Designing a nanobody against a putative endonuclease from Bacteroidota

Target sequence: MKLFYVYIVECSDKSYYTGFTSNLDKRIVEHNVGTHDNAYTLKRRPVILKWTEQFTDLNPAIAVEKQIKGWSHKKKRHL

Starting nanobody (numbered sequentially, not by an antibody scheme): QVQLVESGGGLVQAGGSLRLSCAASGRTSSIFLMGWFRQAPGKERDIVAAILLRNGIIYYADSVKGRFTISRDNAKNTVYLQMNSLKPEDTAVYYCNAAYRDPSKDGPSESWGQGTQVTVSS

Structure prediction before any mutation:
Amino acid sequence: MKLFYVYIVECSDKSYYTGFTSNLDKRIVEHNVGTHDNAYTLKRRPVILKWTEQFTDLNPAIAVEKQIKGWSHKKKRHL
Amino acid sequence: QVQLVESGGGLVQAGGSLRLSCAASGRTSSIFLMGWFRQAPGKERDIVAAILLRNGIIYYADSVKGRFTISRDNAKNTVYLQMNSLKPEDTAVYYCNAAYRDPSKDGPSESWGQGTQVTVSS
Repeated sequence: MKLFYVYIVECSDKSYYTGFTSNLDKRIVEHNVGTHDNAYTLKRRPVILKWTEQFTDLNPAIAVEKQIKGWSHKKKRHL
Repeated sequence: QVQLVESGGGLVQAGGSLRLSCAASGRTSSIFLMGWFRQAPGKERDIVAAILLRNGIIYYADSVKGRFTISRDNAKNTVYLQMNSLKPEDTAVYYCNAAYRDPSKDGPSESWGQGTQVTVSS
């Protein structure tokens, strides 16, 4: 059974980045070592996991990711 | 704060081996990721290897896979880079890096070591 993760990382400037992955620990390492092709987190290293939710199905995970990306900084901080 | 000190660099012939060490001190319990970067003259600093301290998940750059091994001892204050089958293109200053959580500063921070020179002659 394949698992999917929606996650939020806190960046060095205290901003948040919302993402989606099938391998959470690998993705967190990639953000921090600079091999994930994402200009936002690359410029704001290091990053640390703030929140994650695990899913067994792809479509609900994508829907939640899109919803959380629309949240304000304040709403994400309260997670 | 976290301080890092690298050691183990030097001059070695192609095909040889070296083992780098990085000793961490200070607030070491807050470190969540450690790694090695390298910078050759005229080039940007590039990732070599990293280890996630919580569960030991490891990243290697493609150029070093199968030749280099990152590890740490059980005390979790020191990481190592075993470099085998060295090539002239591995010549660089090698830097240790640690990412850590600092509750007093409310967010993640990082520290770098001073660097240790590795020179591989043909």

All structures and binding effects described here were predicted by computation, and none was measured.

Round 1. The starting design, the initial incumbent, received N55E in CDR2 and D106Q in CDR3. N55 had hydrogen-bonded to target D25, while D106 lay near the like charge of target E10. Predicted affinity was far lower, and the pair was discarded. E55 only grazed target V47 and I48, Q106 had no stable partner, and binder L52 lost target D25. Placing a carboxylate beside that aspartate was a plausible cause, though it was not tested alone.

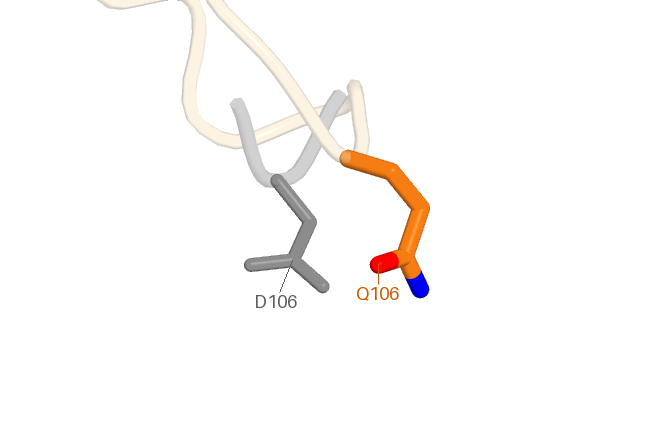
D106Q, with the old binder laid onto the new pose, is shown with the old side chain gray and the new one orange; target residues, blue in these close-ups, are too distant to appear. Each close-up shows one of several predicted models, with close polar atoms joined by dashes; the discussion ignores those that don't recur across predictions.

Round 2. F32Y and L33G in CDR1 were combined with L52G in CDR2. F32 had rested on target I48, L33 on target N32, and L52 on target D25 and V29. The calculation strongly disfavored the variant, which was dropped. No reliable binding geometry emerged. The glycines probably removed needed packing against the target helix and loosened both loops.

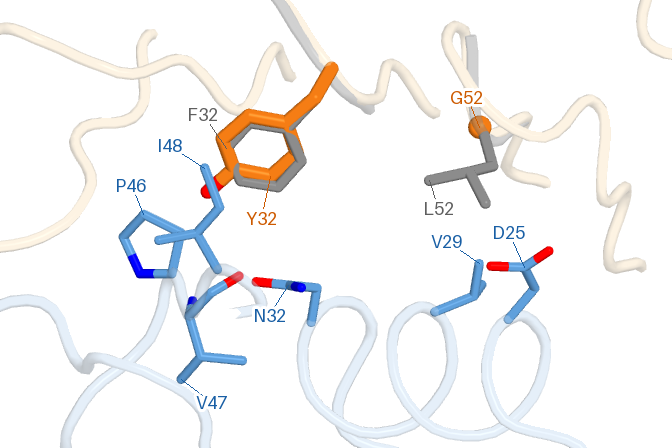
F32Y and L52G are laid onto the incumbent's pose near target D25, V29, N32 and I48.

Round 3. The substitutions were A50E in CDR2, and A99F and E110V in CDR3. A50 had just reached target V33, while A99 and E110 lay against target P46. This variant underperformed badly in silico and was set aside. Its placement was uncertain, so new contacts could not be read. A charge beside a valine, or a ring in an alanine's space, might have been responsible.

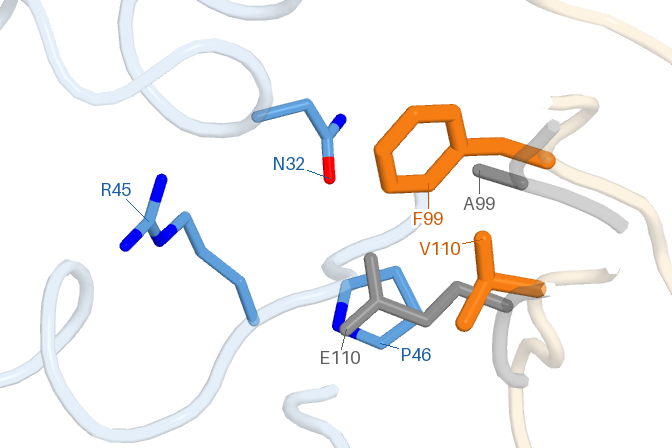
A99F and E110V are shown with target N32, R45 and P46.

Round 4. Y59N in CDR2 was paired with D106G. The tyrosine had packed against target V33 and T35, and the aspartate had been near target E10. Predicted affinity fell, so the incumbent stayed. N59 made only glancing contact with target V29, V33 and T35, as did G106 with target E10. Removing the charge clash apparently could not offset the lost ring packing or a more flexible CDR3.

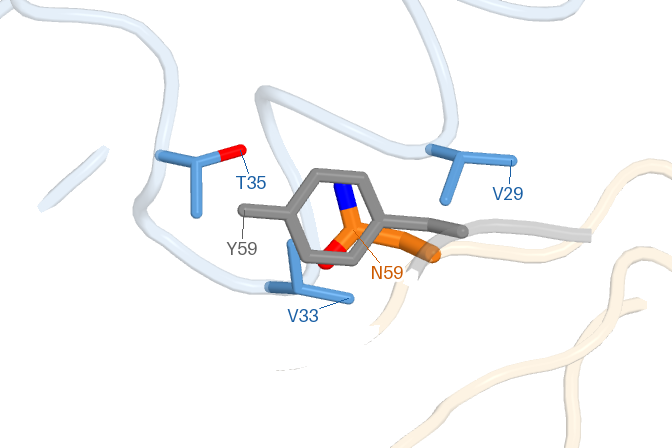
Y59N is shown with target V29, V33 and T35.

Round 5. F32Y was tried alone, adding a hydroxyl to the ring that lay on target I48. The calculation rated it about level with the incumbent, and it was not adopted. Y32 kept that packing and hydrogen-bonded to the backbone of target V47. Such a bond may merely repay the cost of taking its partners out of water. The result also pointed toward the glycines as the trouble in round 2.

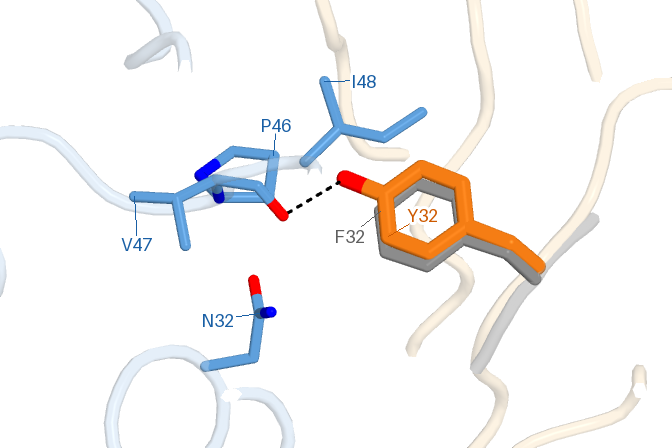
F32Y is shown with target N32, P46, V47 and I48.

Round 6. Y59V was combined with P108A in CDR3. Y59 had covered target V33 and T35, and P108 had nestled among target E10, C11, S12, P46, V47 and I48. The pair was disfavored by the calculation and rejected. V59 packed on target V29 instead, and A108 retained only target P46 and I48. New contacts elsewhere, including binder F37 with target V33, evidently did not compensate for the smaller side chains.

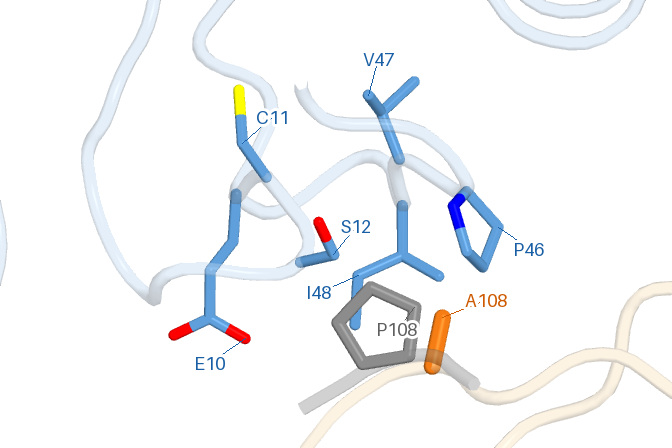
P108A is shown with target E10, C11, S12 and P46 to I48.

Round 7. R54G and N55S altered the CDR2 residues that held target D25 by a salt bridge and a hydrogen bond, respectively. Predicted affinity was essentially unchanged, and the incumbent remained. G54 had no lasting contact, but S55 preserved the hydrogen bond, and binder Y59 picked up target V29. The salt bridge thus seemed dispensable, at least with a small polar residue still engaging the aspartate.

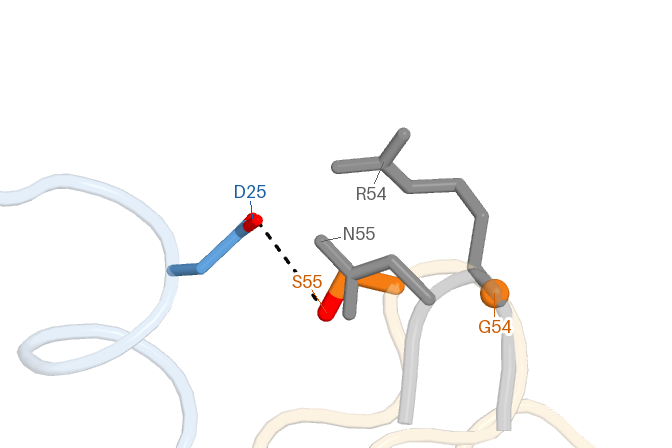
R54G and N55S are shown with target D25.

Round 8. Y59R came with R101S and P108D in CDR3. Y59 had touched target V33 and T35, R101 target I48, and P108 the patch around target C11 and P46. The variant fell far short in silico and was abandoned. The model could not place it with confidence. Each substitution disturbed a packing contact, and D108 would probably have brought negative charge close to target E10.

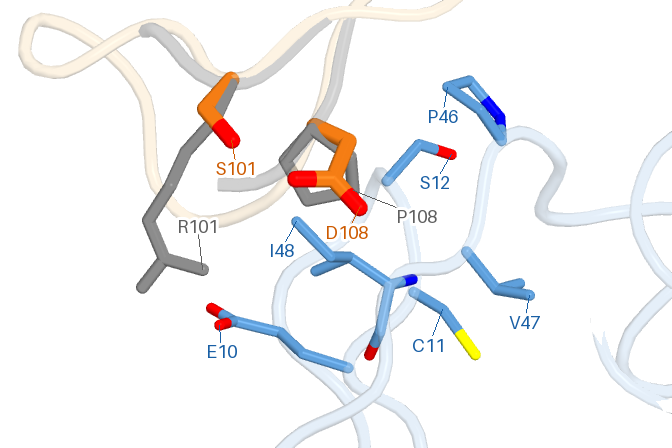
P108D and R101S are laid onto the incumbent's pose near target E10 to S12 and P46 to I48.

Round 9. F32I was joined by G107Y and S109L in CDR3. F32 had packed on target I48, whereas G107 and S109 had only brushed target E10 and P46, respectively. The combination underperformed in silico and was not kept. I32 still met target I48, Y107 lay against target E10 and K14, and L109 remained marginal. These contacts did not explain the decline, although isoleucine may have fitted less well than a flat ring.

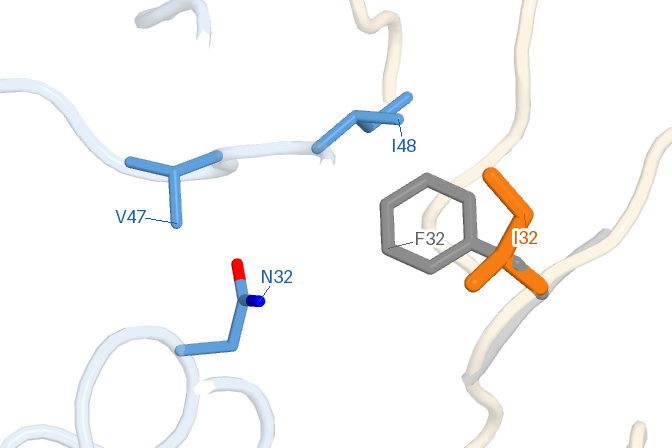
F32I is shown with target N32, V47 and I48.

Round 10. R54E, R101L and D106P replaced the salt bridge partner of target D25, a residue lying on target I48, and the aspartate near target E10. Predicted affinity dropped sharply, and all were discarded. The binder shifted: L101 and F32 moved to target P46, L52 and N55 lost target D25, and neither E54 nor P106 held a contact. Since glycine had been tolerated at position 54, repulsion between E54 and target D25 was a likelier cause than the missing bridge, though the CDR3 changes may have contributed.

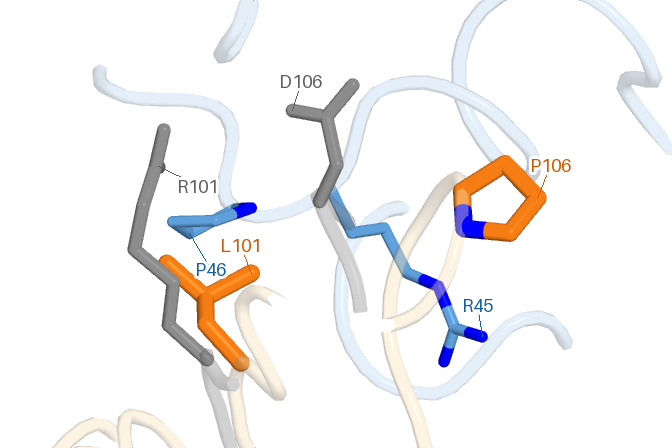
R101L and D106P are shown near target R45 and P46, with the old binder laid onto the new pose.

Round 11. N55Y, R101L and P108Y were introduced together. N55 had bonded to target D25, R101 had leaned on target I48, and P108 had sat between the target's two strands. The calculation disfavored this set heavily, leaving the incumbent in place. No dependable complex was predicted. Tyrosine may have been too bulky for sites that had held asparagine and proline.

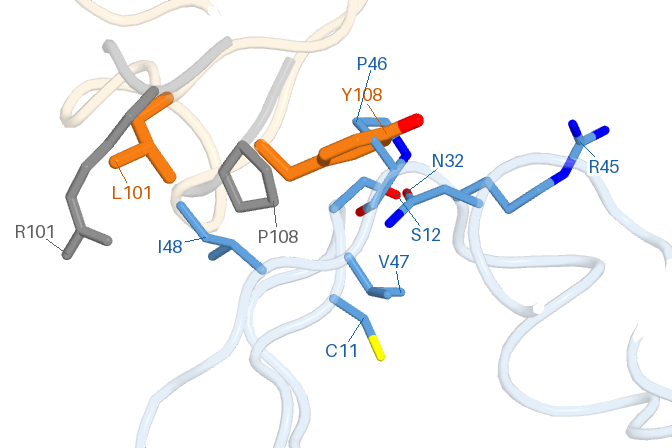
P108Y and R101L are laid onto the incumbent's pose near target C11, S12 and P46 to I48.

Round 12. F32L was paired with A50R. F32 had lain on target I48, and A50 at the edge of target V33. Predicted affinity was much lower, and neither was retained. The binding mode was again unresolved. As in round 3, a long charged residue at position 50 may have crowded the interface, although the loss of the ring at 32 could also have mattered.

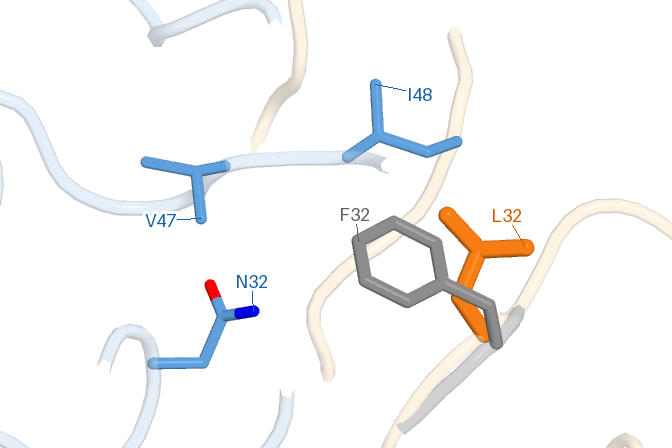
F32L is laid onto the incumbent's pose near target N32, V47 and I48.

Round 13. A99Y alone enlarged the small residue resting on target P46. It underperformed by a wide margin in silico and was rejected. Y99 packed on target N32 and P46 and hydrogen-bonded to the backbone of target N32, while binder P108 lost target E10. The added contacts therefore gave little warning. The ring probably exceeded the available space, which would also fit the result with A99F in round 3.

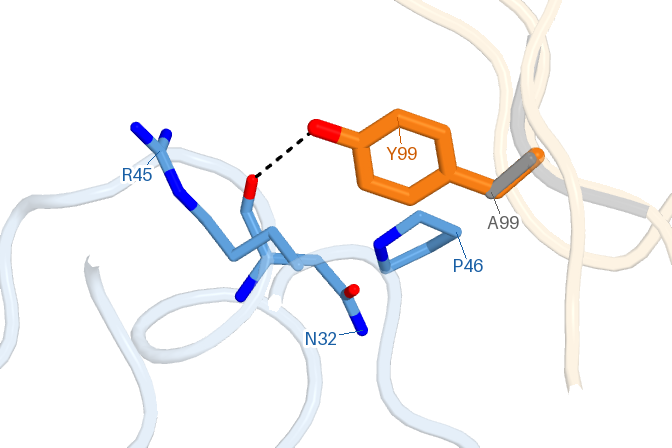
A99Y is shown with target N32, R45 and P46.

Round 14. F32Y returned with R101Y and E110D. F32 and R101 had both contacted target I48, and E110 target P46. The calculation favored this variant, and it became the incumbent. Y32 packed on target V47 and I48 and bonded to the backbone of the former, Y101 lay on target I48, and D110 stayed on target P46. Nearby, binder K105 bonded to the backbone of target S12, and binder D106 left target E10 for a backbone hydrogen bond with target K14. Because F32Y alone had been neutral, the gain presumably required one or both CDR3 changes, perhaps through better cover of the isoleucine or relief of the charge clash.

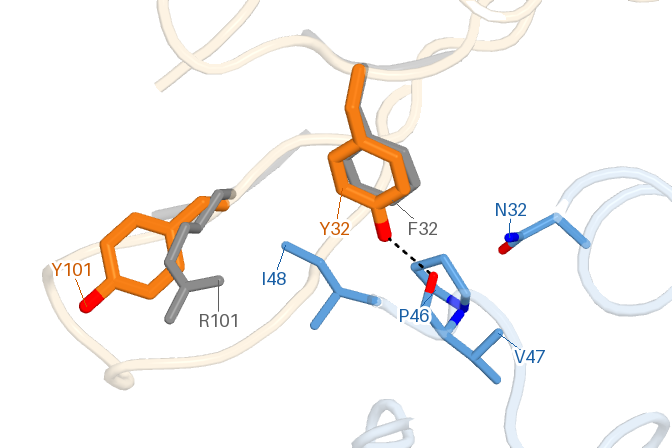
F32Y and R101Y are shown with target N32, P46, V47 and I48.

Round 15. I57F was made in CDR2 of the new incumbent, where the isoleucine had touched target D25. Predicted affinity rose, and the substitution was carried forward. F57 spread across target D25, K26 and V29. Binder F37 reached target V33, and binder Y59 exchanged that valine for a hydrogen bond to target T35. As the only change, the ring earned the credit, probably by covering more of the helix surface, including the nonpolar stem of the lysine.

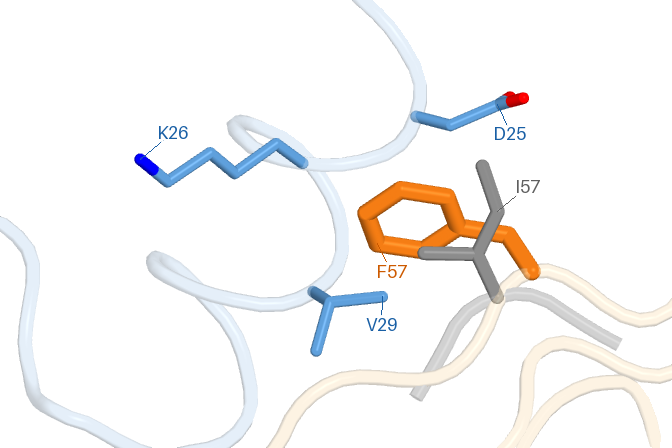
I57F is shown with target D25, K26 and V29.

Round 16. N55V, Y59F and P108Y were tested together. N55 had bonded to target D25, Y59 had packed on target V29 and E30 and bonded to target T35, and P108 had occupied the site around target C11 and P46. The variant was strongly disfavored by the calculation and dropped. It docked differently, with V55 on target I48, F59 on target D25, K26 and V29, and Y108 on target K43 and R45. Losing the hydrogen bonds while enlarging the proline likely made the original arrangement untenable.

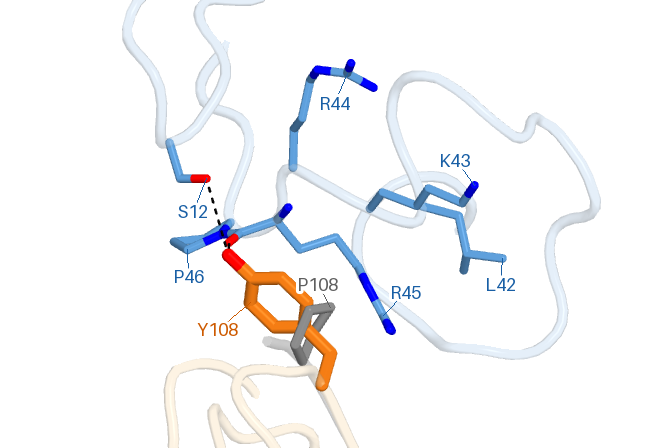
P108Y is shown near target K43, R45 and P46, with the old binder laid onto the new pose.

Round 17. A99V and G107R changed CDR3 residues that had been only lightly engaged, A99 with target P46 and G107 with target E10 and K14. The pair outperformed the incumbent in silico and replaced it. V99 packed on target P46 and I48, and R107 lay along target K14. Binder Y32 moved its hydrogen bond to the backbone of target L49 and gained target I28. Valine plausibly filled a gap too small for an aromatic ring, but its effect was not separated from the arginine's.

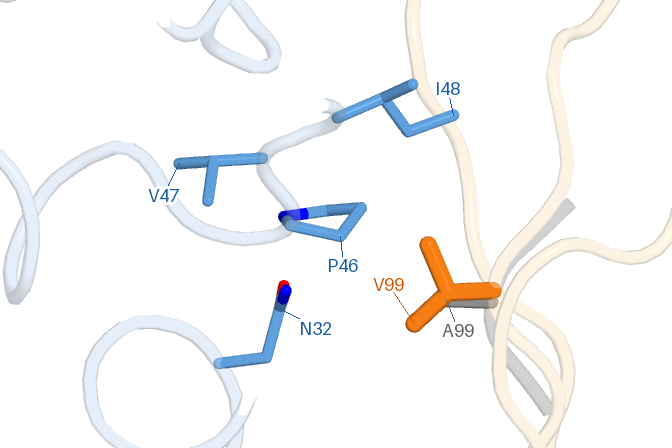
A99V is shown with target N32, P46, V47 and I48.

The round 17 design was the best overall, carrying F32Y, I57F, A99V, R101Y, G107R and E110D. Its predicted affinity was far higher than that of the start, and its interface was modelled with confidence.

Final nanobody: QVQLVESGGGLVQAGGSLRLSCAASGRTSSIYLMGWFRQAPGKERDIVAAILLRNGFIYYADSVKGRFTISRDNAKNTVYLQMNSLKPEDTAVYYCNAVYYDPSKDRPSDSWGQGTQVTVSS

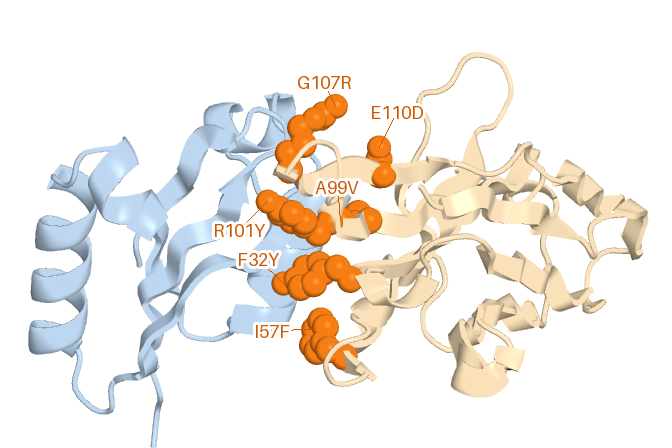
The final complex is shown with the target pale blue, the binder pale orange, and side chains that differ from the start as orange spheres.

Taken together, the predictions favored a binder that covered the target helix from D25 to V33 and the neighboring patch around P46 and I48. On the helix, they favored aromatic rings at binder positions 57 and 59, supported by binder L33, F37, I47 and L52. Phenylalanine at 57 was the only gain traced to a single substitution. Target D25 was best met by a small hydrogen-bonding residue at binder position 55, either asparagine or serine, while arginine at 54 appeared optional.

Around target P46 and I48, the predictions favored an aromatic residue at binder position 32, a compact nonpolar one such as valine at 99, and proline at 108. Tyrosine at 101, arginine at 107 and aspartate at 110 belonged to favored combinations, and binder D106 ended in a salt bridge with target K14.

The clearest thing to avoid was a large ring at binder position 99. On the weaker evidence of combined substitutions, the predictions also argued against acidic residues facing target D25, long charged residues at binder position 50, glycine at 33 and 52, and replacement of binder Y59 or P108.